The site on adenosylcobinamide kinase from Eubacteriales posed a problem of mixed chemistry. A few nonpolar side chains lay among many acidic ones, along helices and a loop in which glutamate and arginine alternated. A binder had to cover the nonpolar patch while accommodating opposite charges that sat side by side.

Target sequence: MILITGGSFQGKTEFAVMRFPERERIVHFEEQVRDWIREGLDPICQTERLVKEHPDSVVVIDEIGSGIVPMNQEERIWREAVGRAGCKIAESAVEVYRVMSGIGIRIK

Starting nanobody (VHH): QLQLVESGGGLVQAGGSLRLSCTASGSSYLIGWFRQGPGKEREFVAYINLGSGRTYYADSVKGRFTISRDNAKNTLYLQMNSLKSEDTAVYYCAADTLTRIQKNVWGKGTRVTVSS

Computed backbone of the complex, before any changes:
């Protein structure tokens, strides 16, 4: 498994396609986590299933920060779940990249 | 279902030019060209993000190749100038799918042979 992370609009998907053209890609994984929560599923359990079912995939995740303005409960739960799911993916990943301004830096 | 059809390959002399075409029958975000030389792995050549219009080139082709598109014909072009023998390869058009789990969809390829 390959993990690619970075801020929104930093060129993560382009990096994934150019660097790992033969691999399946799971893009916008933070939105997949949101969908699982809204479906009443456990995002960590679903992430573990994903790692088992797609062990050779590339996962692309937007880095999600917290604002200083109070968030609603749904957004807080979502951000926490993305962080935990990202850690699960990073534990299983053989390579981890952070992409900034179109430049991918290997950090694992 | 996304389908890609390449054309325009052939035999050309070193220093010459050739234009490849790729017709897409579907929607994608990223589309471009890869190539596979004899005994080599498939390598990136050029890509275009269809949303932003931003283009990307391999260092080995930068300044010689130009990727472009014709939205009216849903056609991608690769203009190859100043061709060298190391450009001899099967050239593949590739695009991502617009699905939850994405994978490149590949054309069948078009052969380019650069003779000295």
């Amino acid at each position: 498994m390959i993990l690619i992370t970075g801020g929104s609009f930093q060129g993560k998907t382009e990096f994934a396609v150019m660097r790992f053209p033969e691999r399946e890609r799971i893009v916008h994984f933070e939105e997949q986590v949101r969908d699982w929560i809204r479906e009443g599923l456990d995002p960590i359990c679903q992430t573990e299933r994903l790692v088992k079912e797609h062990p050779d995939s590339v996962v692309v995740i937007d880095e999600i920060g917290s604002g200083i303005v109070p968030m609603n409960q749904e957004e807080r739960i979502w951000r926490e779940a993305v962080g935990r799911a990202g850690c699960k993916i990073a534990e299983s990943a053989v390579e981890v990249y952070r992409v900034m301004s179109g430049i991918g830096i290997r950090i694992k | 279902q996304l389908q890609l059809v390449e054309s325009g390959g052939g035999l050309v002399q070193a220093g010459g030019s050739l234009r490849l075409s790729c017709t897409a029958s579907g929607s994608s975000y990223l589309i471009g060209w890869f190539r596979q030389g004899p005994g080599k792995e498939r390598e990136f050549v050029a890509y275009i993000n269809l949303g932003s219009g931003r283009t990307y080139y391999a260092d080995s082709v930068k300044g010689r190749f130009t990727i472009s598109r014709d939205n009216a014909k849903n056609t991608l072009y690769l203009q190859m100038n100043s061709l060298k023998s190391e450009d001899t390869a099967v050239y593949y058009c590739a695009a991502d799918t617009l699905t939850r789990i994405q994978k490149n969809v590949w054309g069948k390829g078009t052969r380019v042979t650069v003779s000295s």

Nothing was measured in a laboratory: the structures were predicted, and each effect was judged from the computed interface. Numbering runs sequentially along each chain and follows no antibody scheme.

In the starting model, binder residues L30, F34, F44, Y47, Y56 and W106 covered target E14, V17, M18 and P21, while the binder's CDR3 loop ran along target P21 to V27. Each step made a mutation in the parent sequence, meaning the best design up to that point, and only improvements were carried forward.

The first step was N104R, near the end of CDR3, where the asparagine hydrogen-bonded to target R25 and the backbone of target P21. The variant's predicted grip on the target was looser than before. Arginine kept the bond to P21 but lost the one to R25 and brought a positive charge close to it. Repulsion probably outweighed gains elsewhere, including a salt bridge from binder D96 to R25.

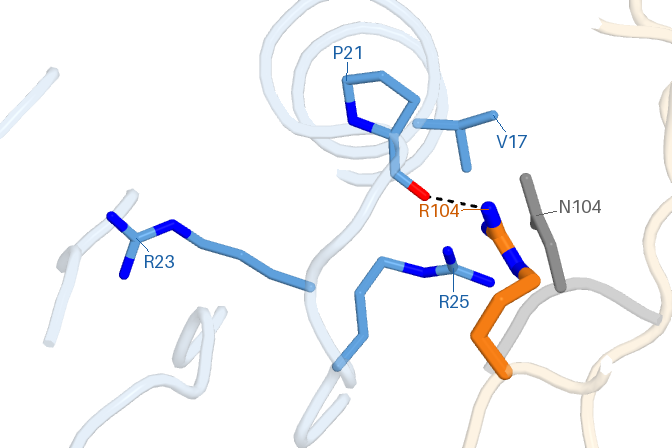
N104R, with the old side chain in gray, the new one in orange, and target V17, P21, R23 and R25 in blue. Dashes in these pictures mark polar contacts in a single prediction; the text follows the consensus of the predictions, so the two can differ.

N104D replaced the same amide, the link to target P21 and R25, with a carboxylate. The binder bearing it was predicted to stick far worse than the parent sequence. It could not be placed reliably on the target, so no contacts explained the loss. One possibility was that aspartate could not donate a hydrogen bond to the P21 carbonyl.

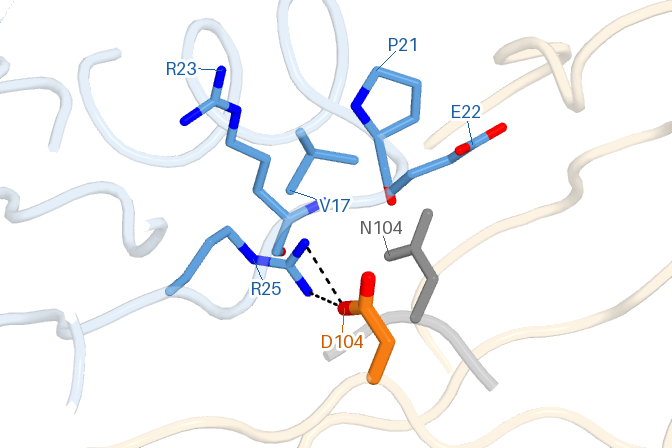
N104D with target V17, P21, E22, R23 and R25.

N104G removed the side chain that bonded to target P21 and R25. This binder was computed to be a far weaker hit than the parent sequence. Its binding geometry was also uncertain, although the result suggested that the asparagine's hydrogen bonds helped anchor CDR3.

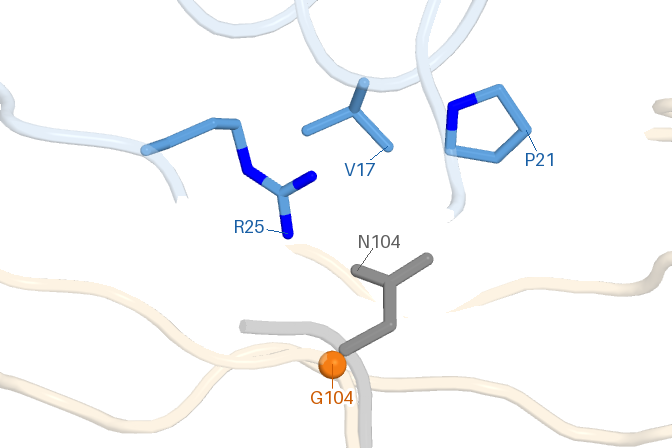
N104G beside target V17, P21 and R25.

Y56F took the hydroxyl off a ring at the end of CDR2 that rested against target E14 and M18. With phenylalanine swapped in, predicted binding ended up much like that of the parent sequence. The ring still met E14 but no longer M18, so neither the hydroxyl nor that contact seemed essential.

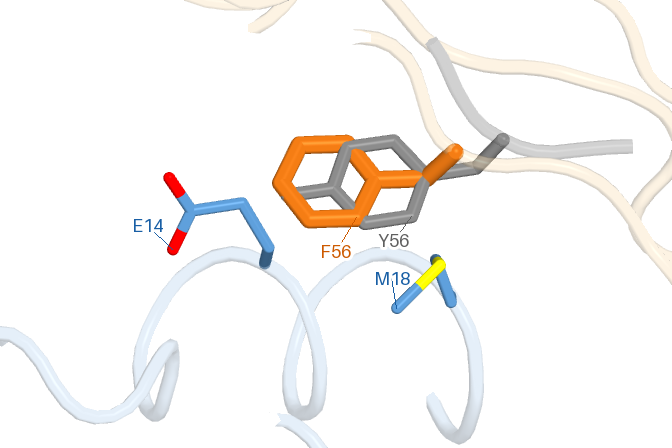
Y56F beside target E14 and M18.

K103R changed a CDR3 lysine that lay against target E24. The variant's modelled grip was neither tighter nor looser than before. Arginine kept that contact and formed a salt bridge with E24, which perhaps added little because the lysine already supplied a complementary charge.

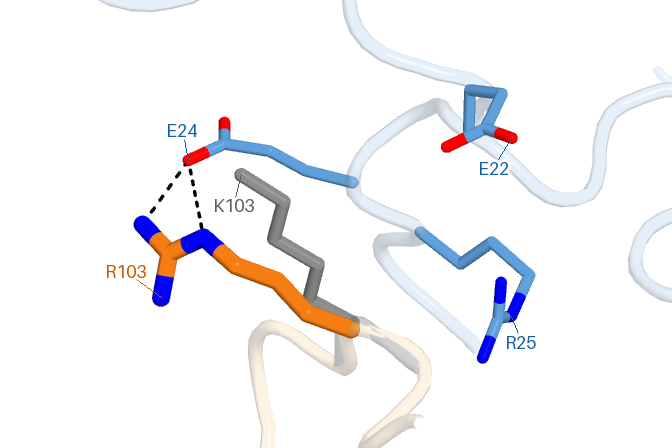
K103R near target E22, E24 and R25.

I101Q put a polar side chain in place of a CDR3 isoleucine that contacted target E24 and H54. The binder bearing it was expected to stick about as well as the parent sequence. Glutamine only grazed the target, while binder R100 traded its hydrogen bond to target Q32 for a backbone bond with V27 and contact with E31. These shifts may have offset one another.

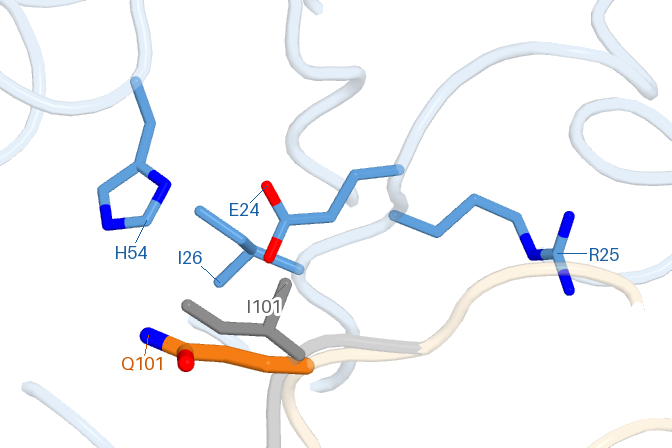
I101Q with target E24, R25, I26 and H54.

N104T put a hydroxyl-bearing side chain where the amide bonded to target P21 and R25. This binder was a stronger predicted hit and became the parent sequence. Threonine preserved those hydrogen bonds, and binder D96 gained contact with target V17 and a salt bridge with R25. The compact, branched side chain may have made the same bonds with less freedom of movement.

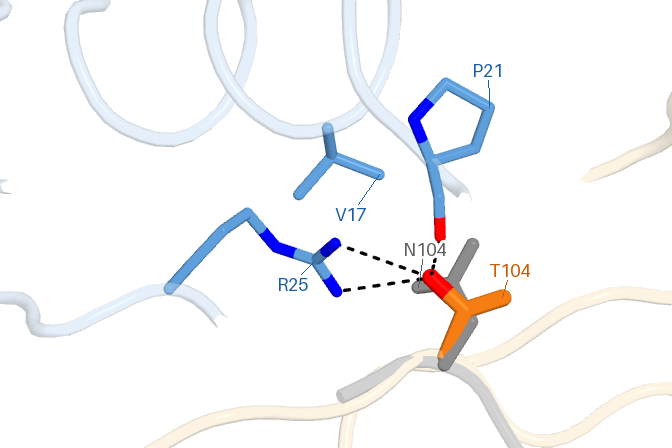
N104T beside target V17, P21 and R25.

K103R was then made in this parent sequence, where the lysine both touched target E24 and formed a salt bridge with it. With arginine swapped in, computed binding ended up essentially unchanged. Arginine reproduced both interactions, suggesting that either positive side chain would serve.

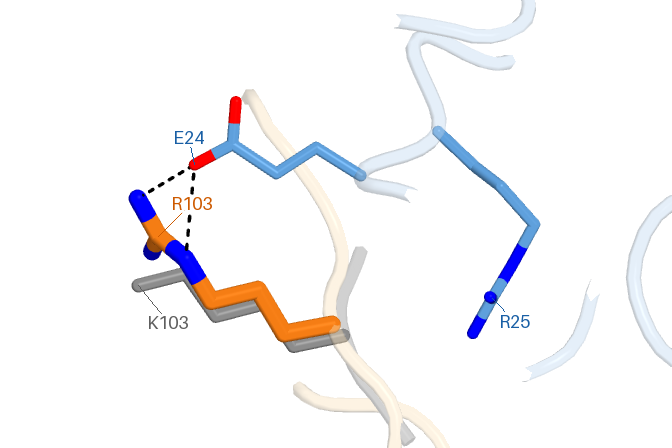
K103R beside target E24 and R25.

D96P altered a residue near the start of CDR3 that leaned on target V17 and formed a salt bridge with target R25. The variant's predicted grip was far tighter than before, and the mutation joined N104T in the parent sequence. Proline gave up the salt bridge but stayed against V17. Binder Y29 took over from binder L30 at target T13, L30 reached target V17, and binder Y47 met target M18, although binder Q102 left target V27. A nonpolar ring probably suited the valine better than a carboxylate did, and it may also have stiffened the base of the loop.

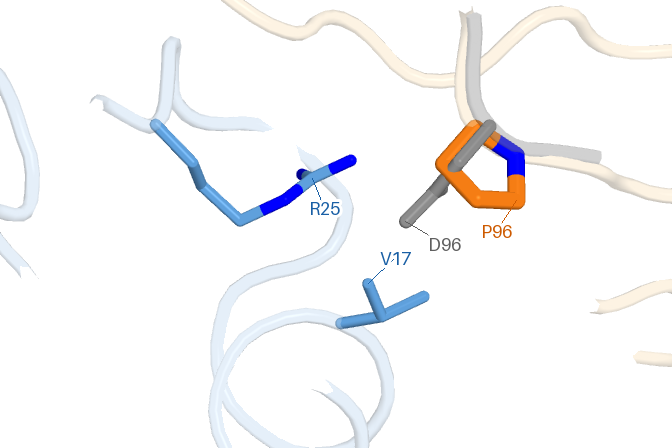
D96P beside target V17 and R25.

With proline in place, K103R replaced a lysine that was still paired with target E24. The binder bearing it was predicted to stick as well as the parent sequence. The contact and salt bridge both survived, again implying that the shape of the charged group mattered little.

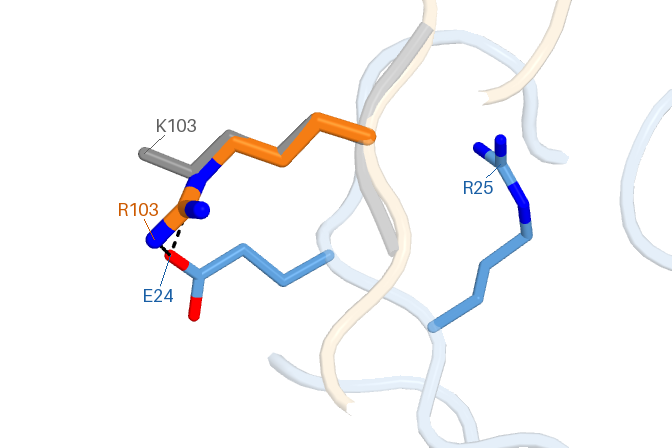
K103R with target E24 and R25.

T104G removed the threonine side chain that hydrogen-bonded to target R25 and the P21 backbone. This binder was a far weaker computed hit than the parent sequence. Glycine scarcely reached either residue, binder P96 came off target V17, and binder Q102 lost its side-chain bond to R25 while regaining target V27. Threonine therefore seemed to support its neighbours' contacts as well as its own.

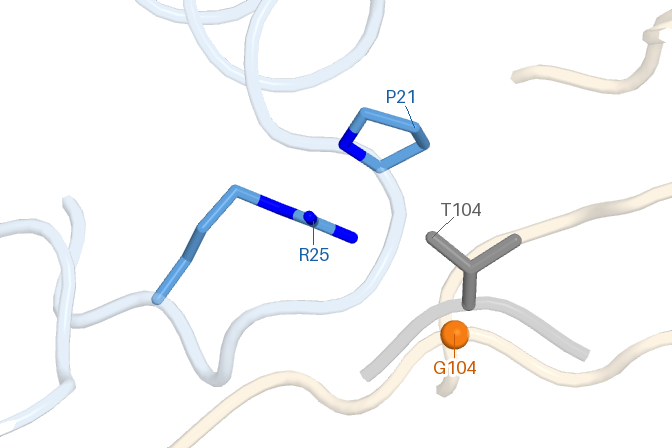
T104G beside target P21 and R25.

I31M changed a residue at the end of CDR1 that had no persistent contact with the target. With methionine swapped in, the design was expected to bind much like the parent sequence. Methionine made no lasting contact either, which probably explained the indifference.

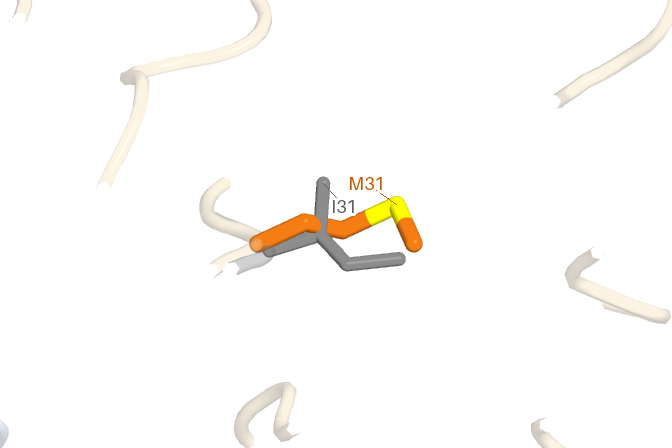
I31M, with no target residue near enough to be drawn.

K103D reversed the charge of the lysine that formed a salt bridge with target E24. The variant's modelled grip was far looser than before. Aspartate made a backbone hydrogen bond to target R25 but set its negative charge near E24, and binder Q102 lost its side-chain bond to R25. Turning attraction into repulsion was the likely cost.

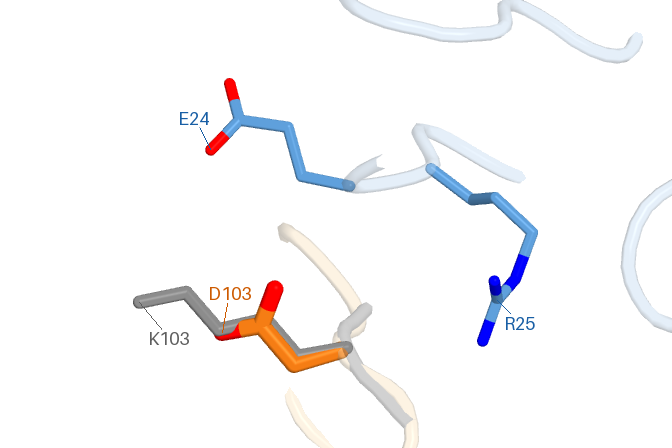
K103D beside target E24 and R25.

T104I kept the branching of threonine but removed the hydroxyl at the position bonded to target P21 and R25. The binder bearing it was predicted to stick far worse than the parent sequence. Isoleucine pressed against target V17, P21 and R25 without hydrogen bonding, while binder P96 and Y47 lost target V17 and M18, respectively. Nonpolar bulk apparently could not replace the polar anchor.

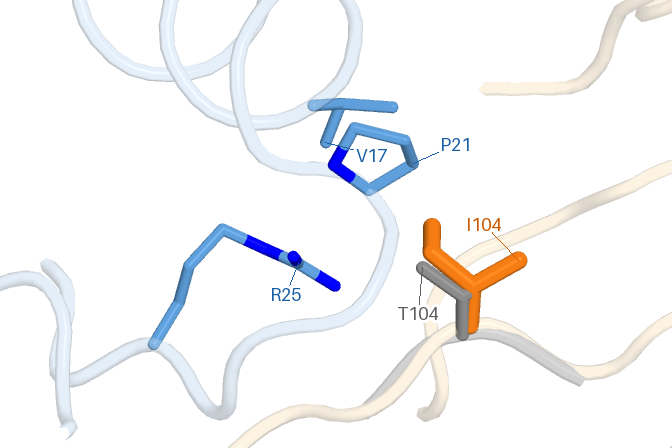
T104I with target V17, P21 and R25.

Q102G stripped a CDR3 glutamine that lay along target R25 and hydrogen-bonded to it through both backbone and side chain. This binder was a weaker predicted hit than the parent sequence. Glycine retained only the backbone bond, and binder K103 lost its hold on target E24. New contacts from binder R100 and I101 did not appear to compensate, perhaps because the paired segment had become too flexible.

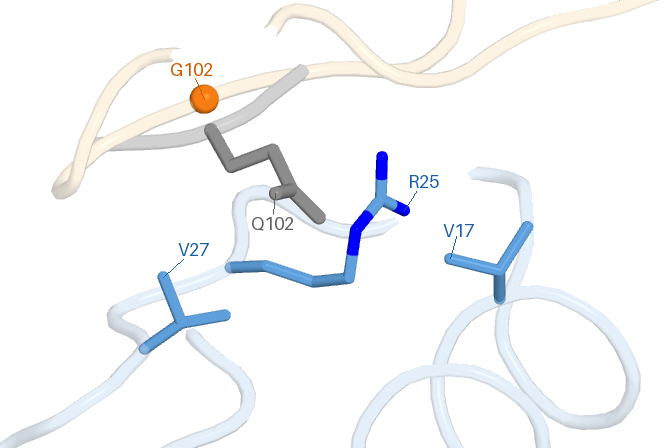
Q102G near target V17, R25 and V27.

T104N restored the starting residue where threonine bonded to target P21 and R25. With asparagine swapped in, the design ended up a weaker binder in the prediction. Those hydrogen bonds remained, but binder P96 lost target V17 and binder Q102 lost its side-chain bond to R25. Threonine's advantage thus seemed to lie in how the surrounding loop settled.

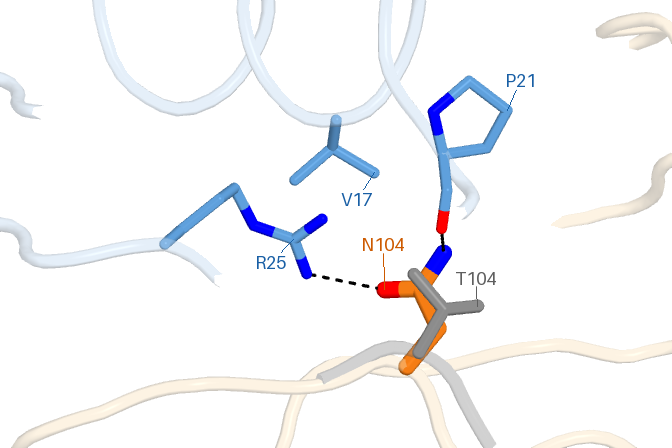
T104N beside target V17, P21 and R25.

I101K introduced a positive charge where isoleucine rested on target E24. The variant's computed grip was about the same as before. Lysine only brushed target E24, R25 and H54, binder K103 lost its salt bridge, and binder R100 shifted from target Q32 toward V27 and E31. As with glutamine, the side chain here seemed to matter little.

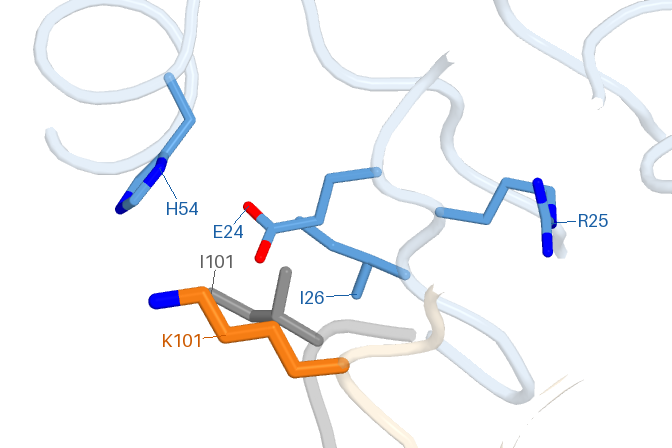
I101K with target E24, R25, I26 and H54.

T99G removed a side chain in the middle of CDR3 that made no consistent target contact. The binder bearing it was predicted to stick better and became the parent sequence. Glycine only skimmed target V27, but binder R100 exchanged its bond to target Q32 for a backbone bond with V27 and contact with E31. The side chain of binder Q102 moved from target R25 to V27. Glycine may have eased the turn of the loop, although the same R100 shift had accompanied other mutations without benefit, so the contacts alone did not explain the gain.

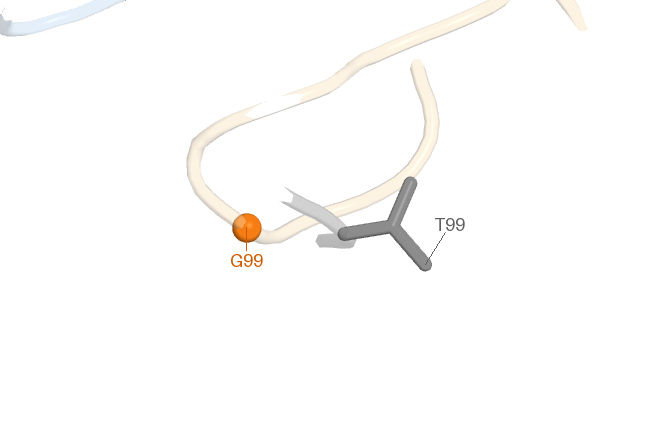
T99G, with no target residue near enough to be drawn.

K103D was made in this parent sequence, where the lysine only lightly touched target E24 and R25. The resulting binder was a weaker computed hit. Aspartate again made a backbone hydrogen bond to R25 and sat close to the like charge of E24. Repulsion seemed to carry a cost even with no salt bridge to lose.

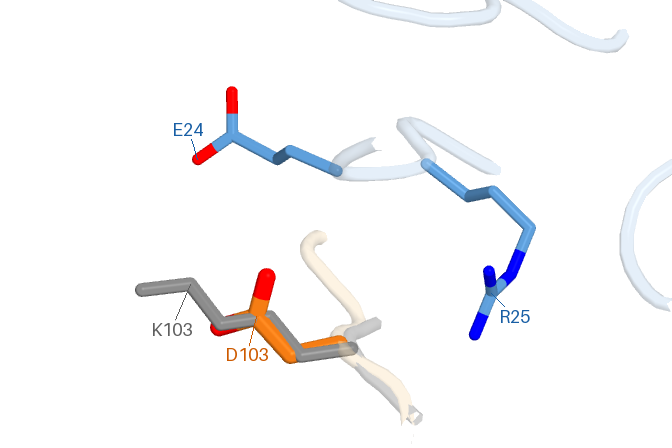
K103D with target E24 and R25.

The highest-ranked design was D96P/T99G/N104T. Its interface was modelled with confidence, and its predicted binding was far better than that of the starting nanobody.

Final sequence: QLQLVESGGGLVQAGGSLRLSCTASGSSYLIGWFRQGPGKEREFVAYINLGSGRTYYADSVKGRFTISRDNAKNTLYLQMNSLKSEDTAVYYCAAPTLGRIQKTVWGKGTRVTVSS

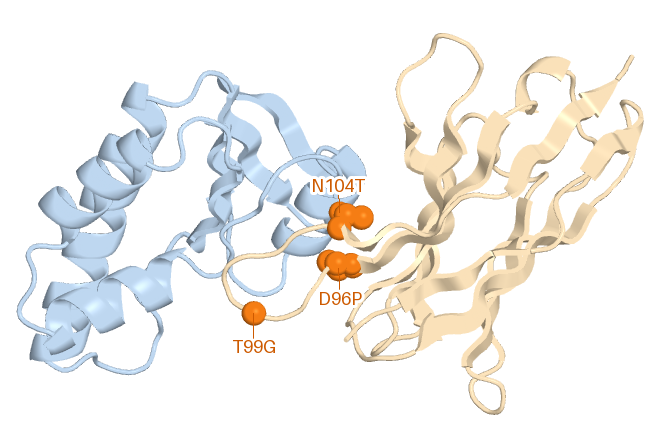
The final complex, with the target in pale blue, the binder in pale orange, and the side chains that differ from the start as orange spheres.

The predictions favored a binder whose CDR3 was anchored around target V17, P21 and R25. Binder position 104 needed a small, neutral side chain able to hydrogen-bond to R25 and the P21 backbone. Threonine ranked above asparagine, whereas arginine, aspartate, glycine and isoleucine were all unfavorable. Proline at binder position 96, against target V17, was much preferred to a salt-bridging aspartate, and glycine was preferred to threonine at 99. Binder position 102 did better with glutamine than with glycine, and 103 accepted lysine or arginine, with aspartate to be avoided beside target E24. Binder positions 31, 56 and 101 tolerated the mutations tried.

Around this core, the binder's aromatic and aliphatic residues Y29, L30, F34, F44, Y47 and W106 covered target T13, E14, V17, M18 and P21. Binder N49 hydrogen-bonded to target E14, and binder R42 and R100 formed salt bridges with target E22 and D35, respectively. These positions were never varied, so the case for keeping them rested on their modelled contacts alone.